Scientist: The target is an RWD domain-containing protein from Hymenolepis diminuta: MSLLEFEMVGIKSAIESEDQMQYEYVDDTSSQFVIQRVFARPVTYIFHIPSNYPREIPTFQYIGEEARLVNSVNAFPDTDRTLTRLFLRVIFLDYLRYNIPFPDCFMAIDPIFYLYLQNQYESSTE

The starting nanobody, numbered sequentially, is: DVQLQASGGGSVQAGGSLRLSCVASQNVTKFFSMGWYRQVPGSQRERVALILLVFTYYAGSVEGRFTISRDNAKNSIYLQMNNLKPEDSAVYYCRATNKKDYWGQGTQVTVSS

Structure prediction before any mutation:
């Protein structure tokens, strides 16, 4: 099983247990993992997986409520080198912005990285 | 609940064209994705074409020959199939998703040499 195949099993399983998300995976010339969360104002994330992954790292784009494509690249290329870590950071920050508790099913994908994210963004005063 | 009605199948000679239609009971713009799948007996369904938001995707075996499109006014998606080959013979199913999978009944496409 490739790294990508292993990651996709975990991510898909977590999304399927979450009422507020859905996904499509497209594997043509370049692989795209497309996730939509539907609460508040819906947002769609498009994760681009390079053909030589994991040698090159993934990036993402998103489409907000106006259906306008907004480009974003992997801003943390030293820590978010896998699809899993990029996914977890992006979704963690999205849920944090709306004060929605991060689901246990996503935390369980990489509990060590979740603790890192929690420390990075939710630290200290509470 | 969502209902999908597929139509437009038939028999055609190789090199010919067919246009499949899928009418939804809901506004097609509310789906996350819509697409066409095909199946020959003894095989799993394979994805042929997909509309995902504003993007379209095609299986390599049909790229350049098939075109998926959406008509919001008619609550429909279409599959225009050109330059048909015997290998395209299958039952074609439309699919739509919005957290759940919805499948139409199949429509048979038969391409003779």
């Amino acid at each position: 099983m490739s790294l990508l195949e292993f990651e996709m099993v975990g991510i898909k399983s977590a999304i399927e247990s979450e009422d507020q998300m859905q996904y499509e995976y497209v594997d043509d010339t370049s692989s795209q993992f497309v996730i939509q969360r539907v609460f508040a104002r819906p947002v769609t994330y498009i994760f681009h997986i390079p053909s030589n992954y994991p040698r090159e790292i993934p990036t993402f784009q998103y489409i907000g409520e106006e259906a306008r494509l907004v480009n974003s690249v992997n801003a943390f290329p030293d820590t978010d080198r896998t699809l899993t870590r990029l996914f977890l950071r992006v979704i963690f920050l999205d849920y944090l912005r709306y004060n929605i508790p991060f689901p246990d099913c996503f935390m369980a994908i990489d509990p060590i990285f979740y603790l890192y994210l929690q420390n990075q963004y939710e630290s200290s005063t509470e | 609940d969502v209902q999908l009605q597929a139509s437009g199948g038939g028999s055609v000679q190789a090199g010919g064209s067919l246009r499949l239609s899928c009418v939804a009971s809901q506004n097609v713009t509310k789906f996350f994705s819509m697409g066409w799948y095909r199946q020959v007996p003894g095989s799993q369904r394979e994805r042929v074409a997909l509309i995902l938001l504003v993007f379209t995707y095609y299986a390599g075996s049909v790229e350049g020959r098939f075109t998926i499109s959406r008509d919001n006014a008619k609550n429909s998606i279409y599959l225009q199939m050109n330059n048909l080959k015997p290998e395209d013979s299958a039952v074609y199913y439309c699919r739509a998703t919005n957290k759940k999978d919805y499948w139409g009944q199949g429509t048979q496409v038969t391409v003779s040499s």

Colleague: All structures and binding outcomes here are predictions from modelled complexes, not measurements.

Scientist: In what direction, if any, would L52V+T97M move predicted binding?

Colleague: Upward, making this variant the current lead. In CDR2, the smaller valine keeps leucine's contacts with target E24 and V34. In CDR3, methionine rests against target E24, which threonine only grazed. Binder L50 also reaches E24, and framework R47 gains a salt bridge to target D28. The fit may be snugger, though neither edit can take sole credit.

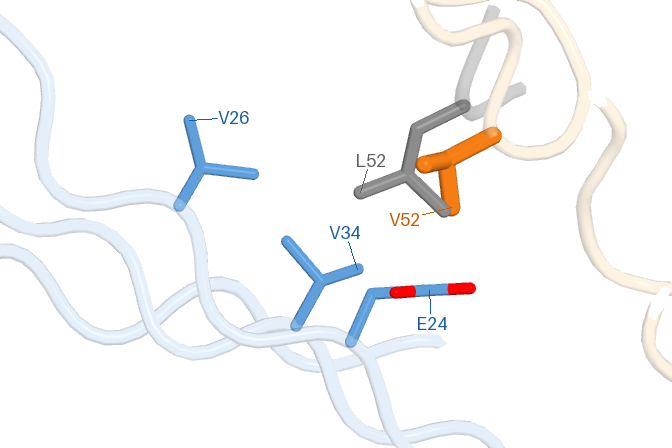
L52V beside target E24, V26 and V34, with the old side chain gray, the new one orange and target residues blue. Throughout, dashed lines are the polar contacts of just the one model drawn; the text counts only contacts that most of the models share.

Scientist: Is S33F+L53E predicted to be favourable or unfavourable?

Colleague: Strongly unfavourable, with no reliable placement on the target. Binder S33, in CDR1, hydrogen-bonds to target E24, which phenylalanine's side chain cannot do. Binder L53, in CDR2, lies against target T44, and glutamate would bring charge to that nonpolar contact.

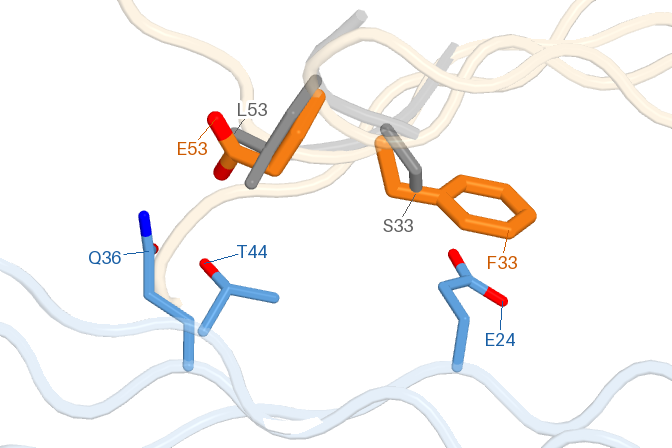
S33F+L53E overlaid on the earlier pose, with target E24, Q36 and T44.

Scientist: Is Y58N+R95Y expected to bind more strongly or more weakly than the current lead?

Colleague: Far more weakly, and its position becomes uncertain. Binder Y58 in CDR2 only brushes target D28, whereas R95 in CDR3 forms a salt bridge with target E24. Losing that charge pair seems the likelier cause.

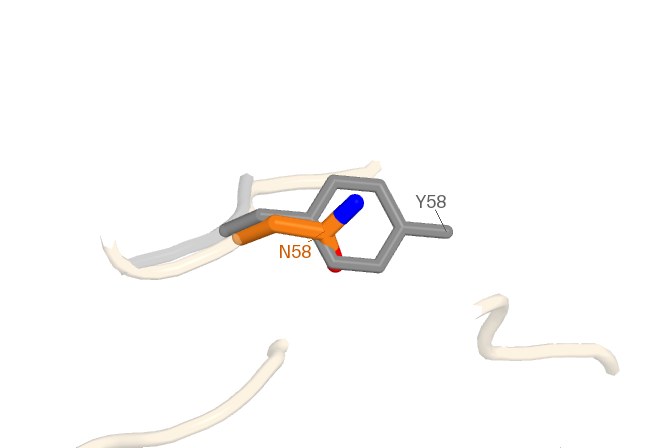
Y58N overlaid on the earlier pose, with no target residue close enough to draw.

Scientist: How does F32Y+S33P look in the predictions?

Colleague: Very poor; no convincing complex forms. Binder F32 in CDR1 spreads across target Q22, Y23, E24, V34 and Q36, where an added hydroxyl may not fit. Proline removes serine's hydrogen bond to target E24 and constrains the backbone.

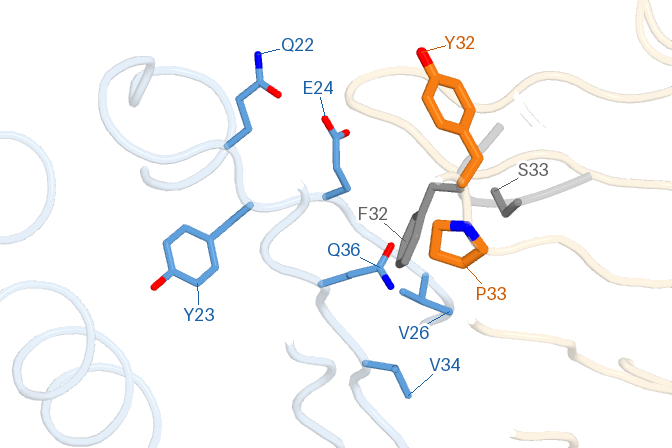
F32Y+S33P with target Q22, Y23, E24, V26, V34 and Q36.

Scientist: Which way would S33K+V52K shift predicted binding?

Colleague: Sharply downward, leaving no dependable pose. Both binder positions touch target E24, so lysine might seem complementary. But two long, charged chains probably crowd the space that serine and valine occupy, one of them beside the target's hydrophobic V34.

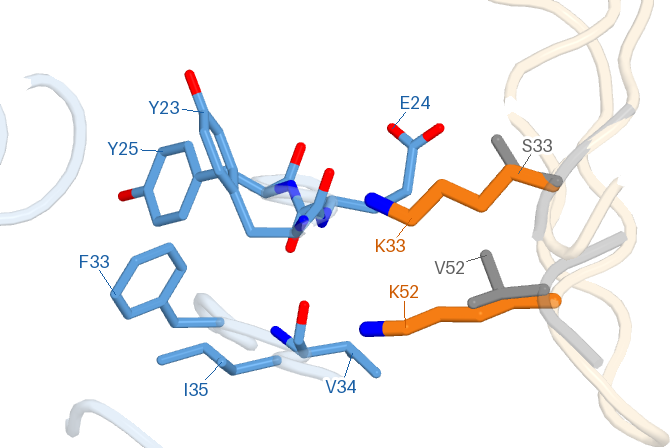
S33K+V52K overlaid on the earlier pose, with target residues including E24 and V34.

Scientist: Would L50E+N98L be favourable or unfavourable?

Colleague: Highly unfavourable in the prediction, which cannot settle on a placement. Binder L50 in CDR2 touches target E24, so glutamate could set like charges together. In CDR3, leucine cannot reproduce binder N98's hydrogen bond to target Q22.

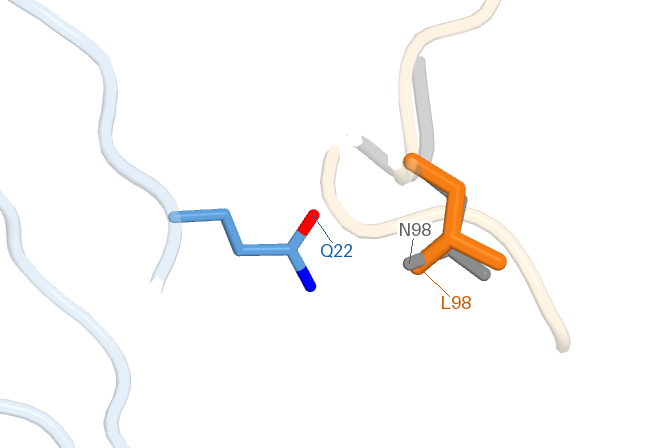
N98L overlaid on the earlier pose, beside target Q22.

Scientist: Does F32N+K99N give a stronger or weaker binder than the current lead?

Colleague: A much weaker one is predicted, with docking unresolved. Asparagine gives up binder F32's broad aromatic surface. Binder K99, in CDR3, hydrogen-bonds to the backbone of target E18 and M21 and touches D19 and Q22; asparagine is probably too short to do the same.

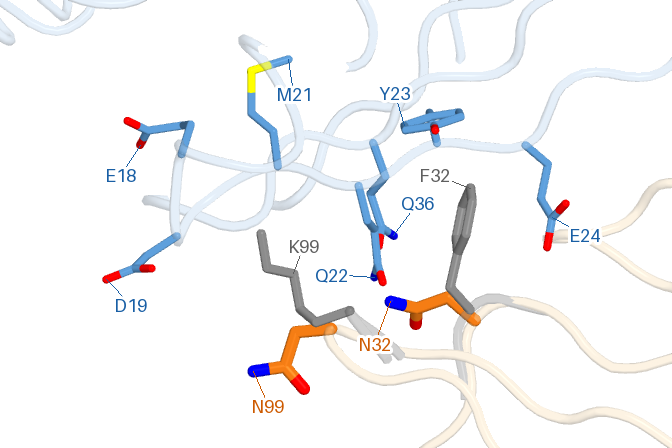
F32N+K99N overlaid on the earlier pose, with target residues including E18, M21, Q22 and E24.

Scientist: How does L53V+M97K look for binding?

Colleague: Promising: predicted binding improves, and this becomes the current lead. Valine retains the contact with target T44. Lysine exchanges methionine's contact with target E24 for a hydrogen bond to the backbone of target Y23. That bond and a positive charge near an acidic surface plausibly help, though valine may contribute too.

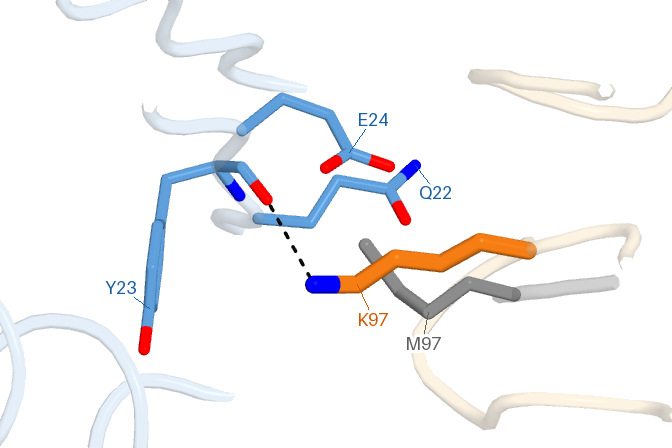
M97K beside target Q22, Y23 and E24.

Scientist: Where would F32Y+K99Y take predicted binding?

Colleague: Steeply down, with no trustworthy arrangement of the chains. Tyrosine again alters the ring covering target Q22 through E24. At binder position 99, it removes the charged amine suited to the backbone oxygens of target E18 and M21. Either could be responsible.

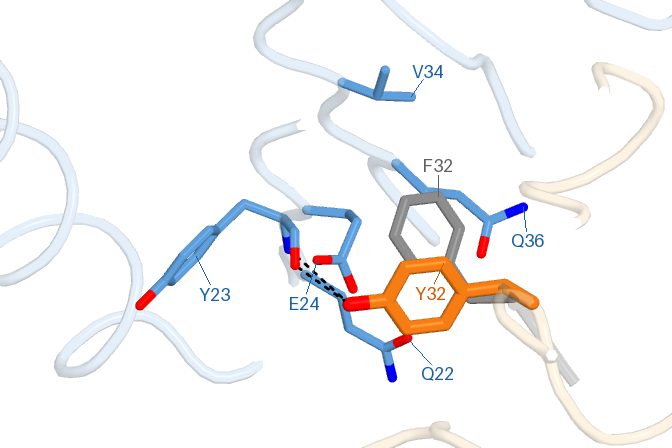
F32Y with target Q22, Y23, E24, V34 and Q36.

Scientist: Do the predictions count S33F+A59P as favourable or unfavourable?

Colleague: Very unfavourable; the binding pose is undetermined. Binder A59 in CDR2 scarcely meets target D28, though proline could distort the backbone. Every variant replacing binder S33 so far fares badly, suggesting that target E24 needs a small hydrogen-bond donor there, although each carries another edit.

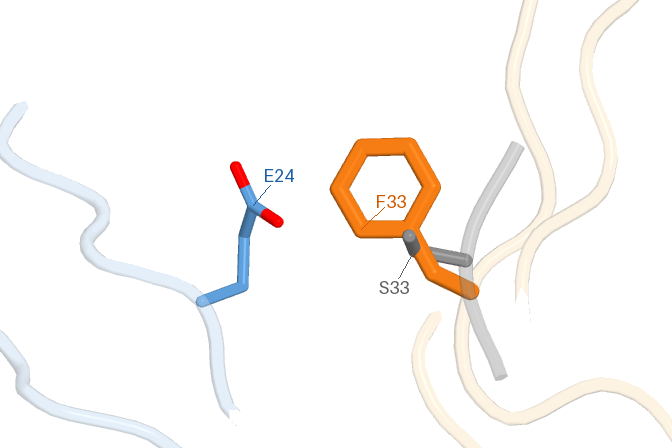
S33F beside target E24.

Scientist: Is Y57M+Y58I stronger or weaker than the current lead?

Colleague: Weaker, as modelled. At CDR2 position 57, methionine still touches target V26 and Q32 but loses tyrosine's hydrogen bond to Q32. Isoleucine, like the tyrosine it replaces, only skims target D28. The lost bond may matter, but so might the support binder Y58 gives its own fold.

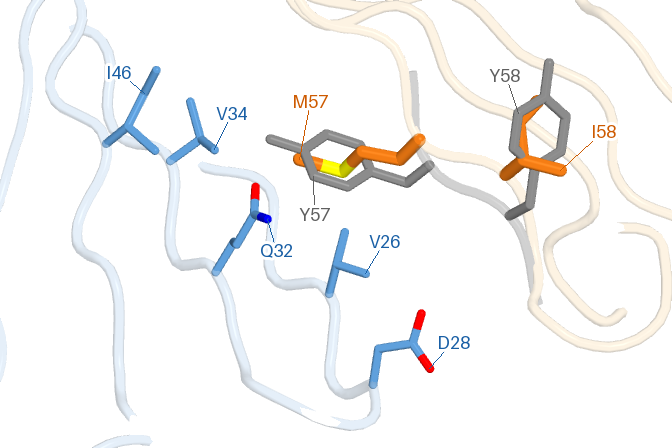
Y57M+Y58I with target V26, D28, Q32, V34 and I46.

Scientist: What is the outlook for K97I+K99E?

Colleague: Very poor: predicted binding deteriorates and no clear pose emerges. These binder lysines donate hydrogen bonds to the backbone of target Y23, E18 and M21. Neither new side chain can do that, and glutamate would probably be repelled by target E18 and D19.

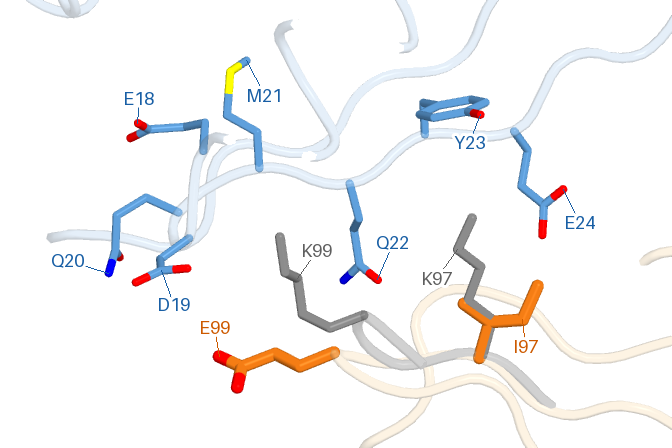
K97I+K99E overlaid on the earlier pose, with target E18 through E24.

Scientist: In what direction would L50Y+F55Y move predicted binding?

Colleague: Downward. Binder Y50 trades contact with target E24 for contact with V26 and a hydrogen bond to D28, while binder R47 gains a salt bridge to E24. In CDR2, Y55 keeps target I46 and I63 but loses L69. Its hydroxyl may suit that hydrophobic patch poorly; the new polar contacts don't explain the decline.

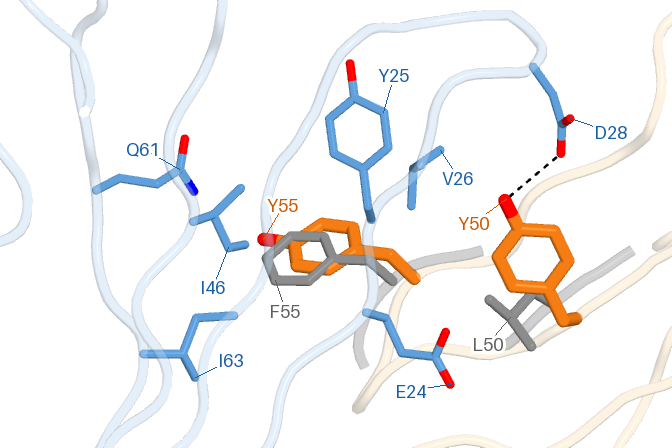
L50Y+F55Y with target residues including E24, V26, D28, I46 and I63.

Scientist: Is V53P+V54E favourable or unfavourable?

Colleague: Unfavourable, by prediction. Proline loosens this CDR2 position's contact with target T44 and only grazes Q36 and I63. Glutamate presses closer to target I63 than valine did, but putting a charge against a hydrophobic side chain is probably costly.

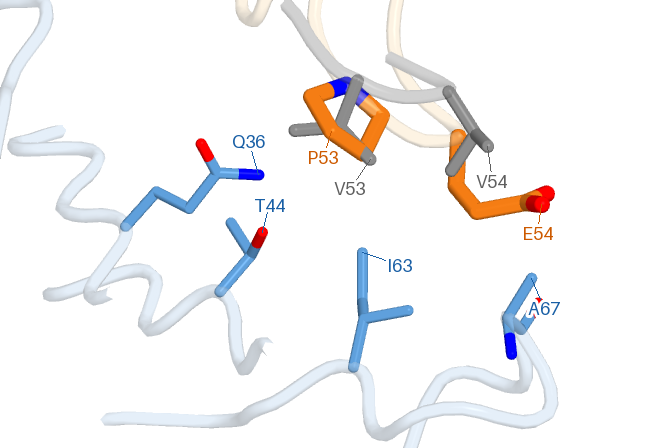
V53P+V54E with target Q36, T44, I63 and A67.

Scientist: Which describes F55W+Y57L: stronger than the current lead, or weaker?

Colleague: Neither; predicted binding is about equivalent, and the current lead stays. Tryptophan adds target V34 and T44 to phenylalanine's contacts, and binder V54 settles against target I63. Leucine keeps target V26 and Q32 without the hydrogen bond, while binder K99 loses its bonds to target E18 and M21. Gains and losses may cancel.

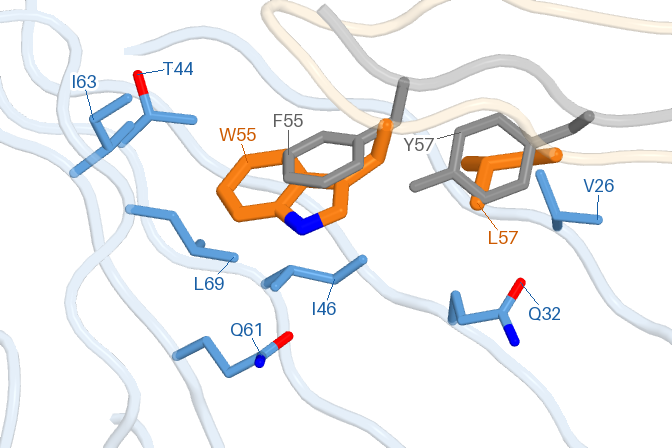
F55W+Y57L with target residues including V26, Q32, T44, I46, I63 and L69.

Scientist: How does F32Y+R95L look?

Colleague: Very poor, with no credible complex predicted. Leucine removes the salt bridge to target E24, and tyrosine adds a hydroxyl to binder F32's extensive contact. Both positions appear only in much worse variants, but their effects remain entangled.

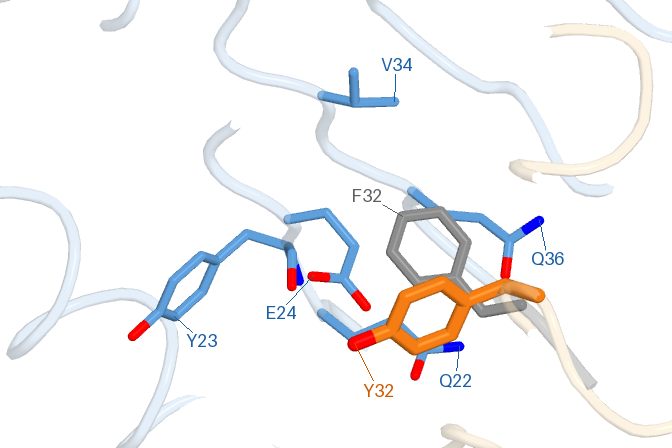
F32Y overlaid on the earlier pose, with target Q22, Y23, E24, V34 and Q36.

Scientist: Which way, if any, would T29S+F55L move predicted binding?

Colleague: Upward, so it becomes the current lead. Binder position 29, in CDR1, has no persistent target contact with either residue. Leucine keeps target I46 and I63 while giving up L69, so that patch apparently needs no aromatic ring. The contacts alone don't explain the gain.

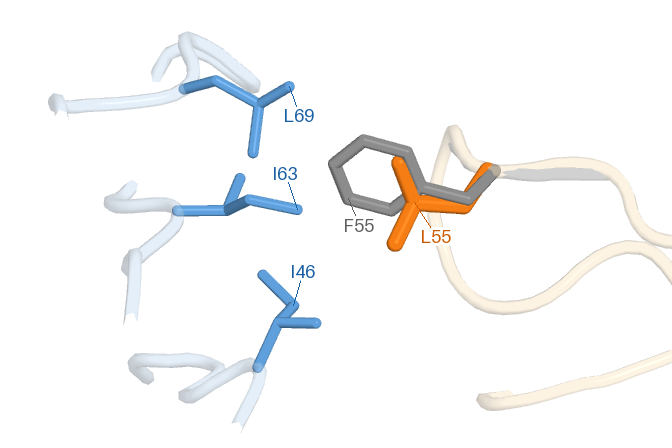
F55L beside target I46, I63 and L69.

Scientist: Which design is best overall?

Colleague: That one, carrying T29S, L52V, L53V, F55L and T97K. It has a confidently modelled interface and is predicted to bind far better than the start. Its sequence is: DVQLQASGGGSVQAGGSLRLSCVASQNVSKFFSMGWYRQVPGSQRERVALIVVVLTYYAGSVEGRFTISRDNAKNSIYLQMNNLKPEDSAVYYCRAKNKKDYWGQGTQVTVSS

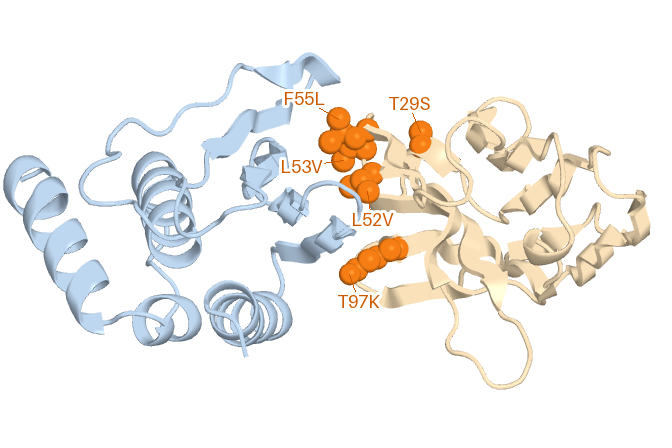
The final complex, with the target pale blue, the binder pale orange and side chains changed from the start as orange spheres.

Scientist: What does this target want from a binder?

Colleague: The predictions favour a polar grip around target E24, with binder S33 donating a hydrogen bond, R95 supplying a salt bridge and F32 covering the neighbouring surface. They favour lysines at binder 97 and 99 for the target's backbone, N98 for target Q22, and R47 for target D28.

In CDR2, they favour compact hydrophobic side chains: V52 against target E24 and V34, V53 against T44, and L55 against I46 and I63. Binder Y57 adds contact with target V26 and a hydrogen bond to Q32.

They argue against bulk or proline at binder 33, replacing F32 or R95, acids facing the target's acidic residues, and polar groups on its hydrophobic patch. Because the edits come in pairs, these preferences are inferences, and extra contacts alone do not ensure better predicted binding.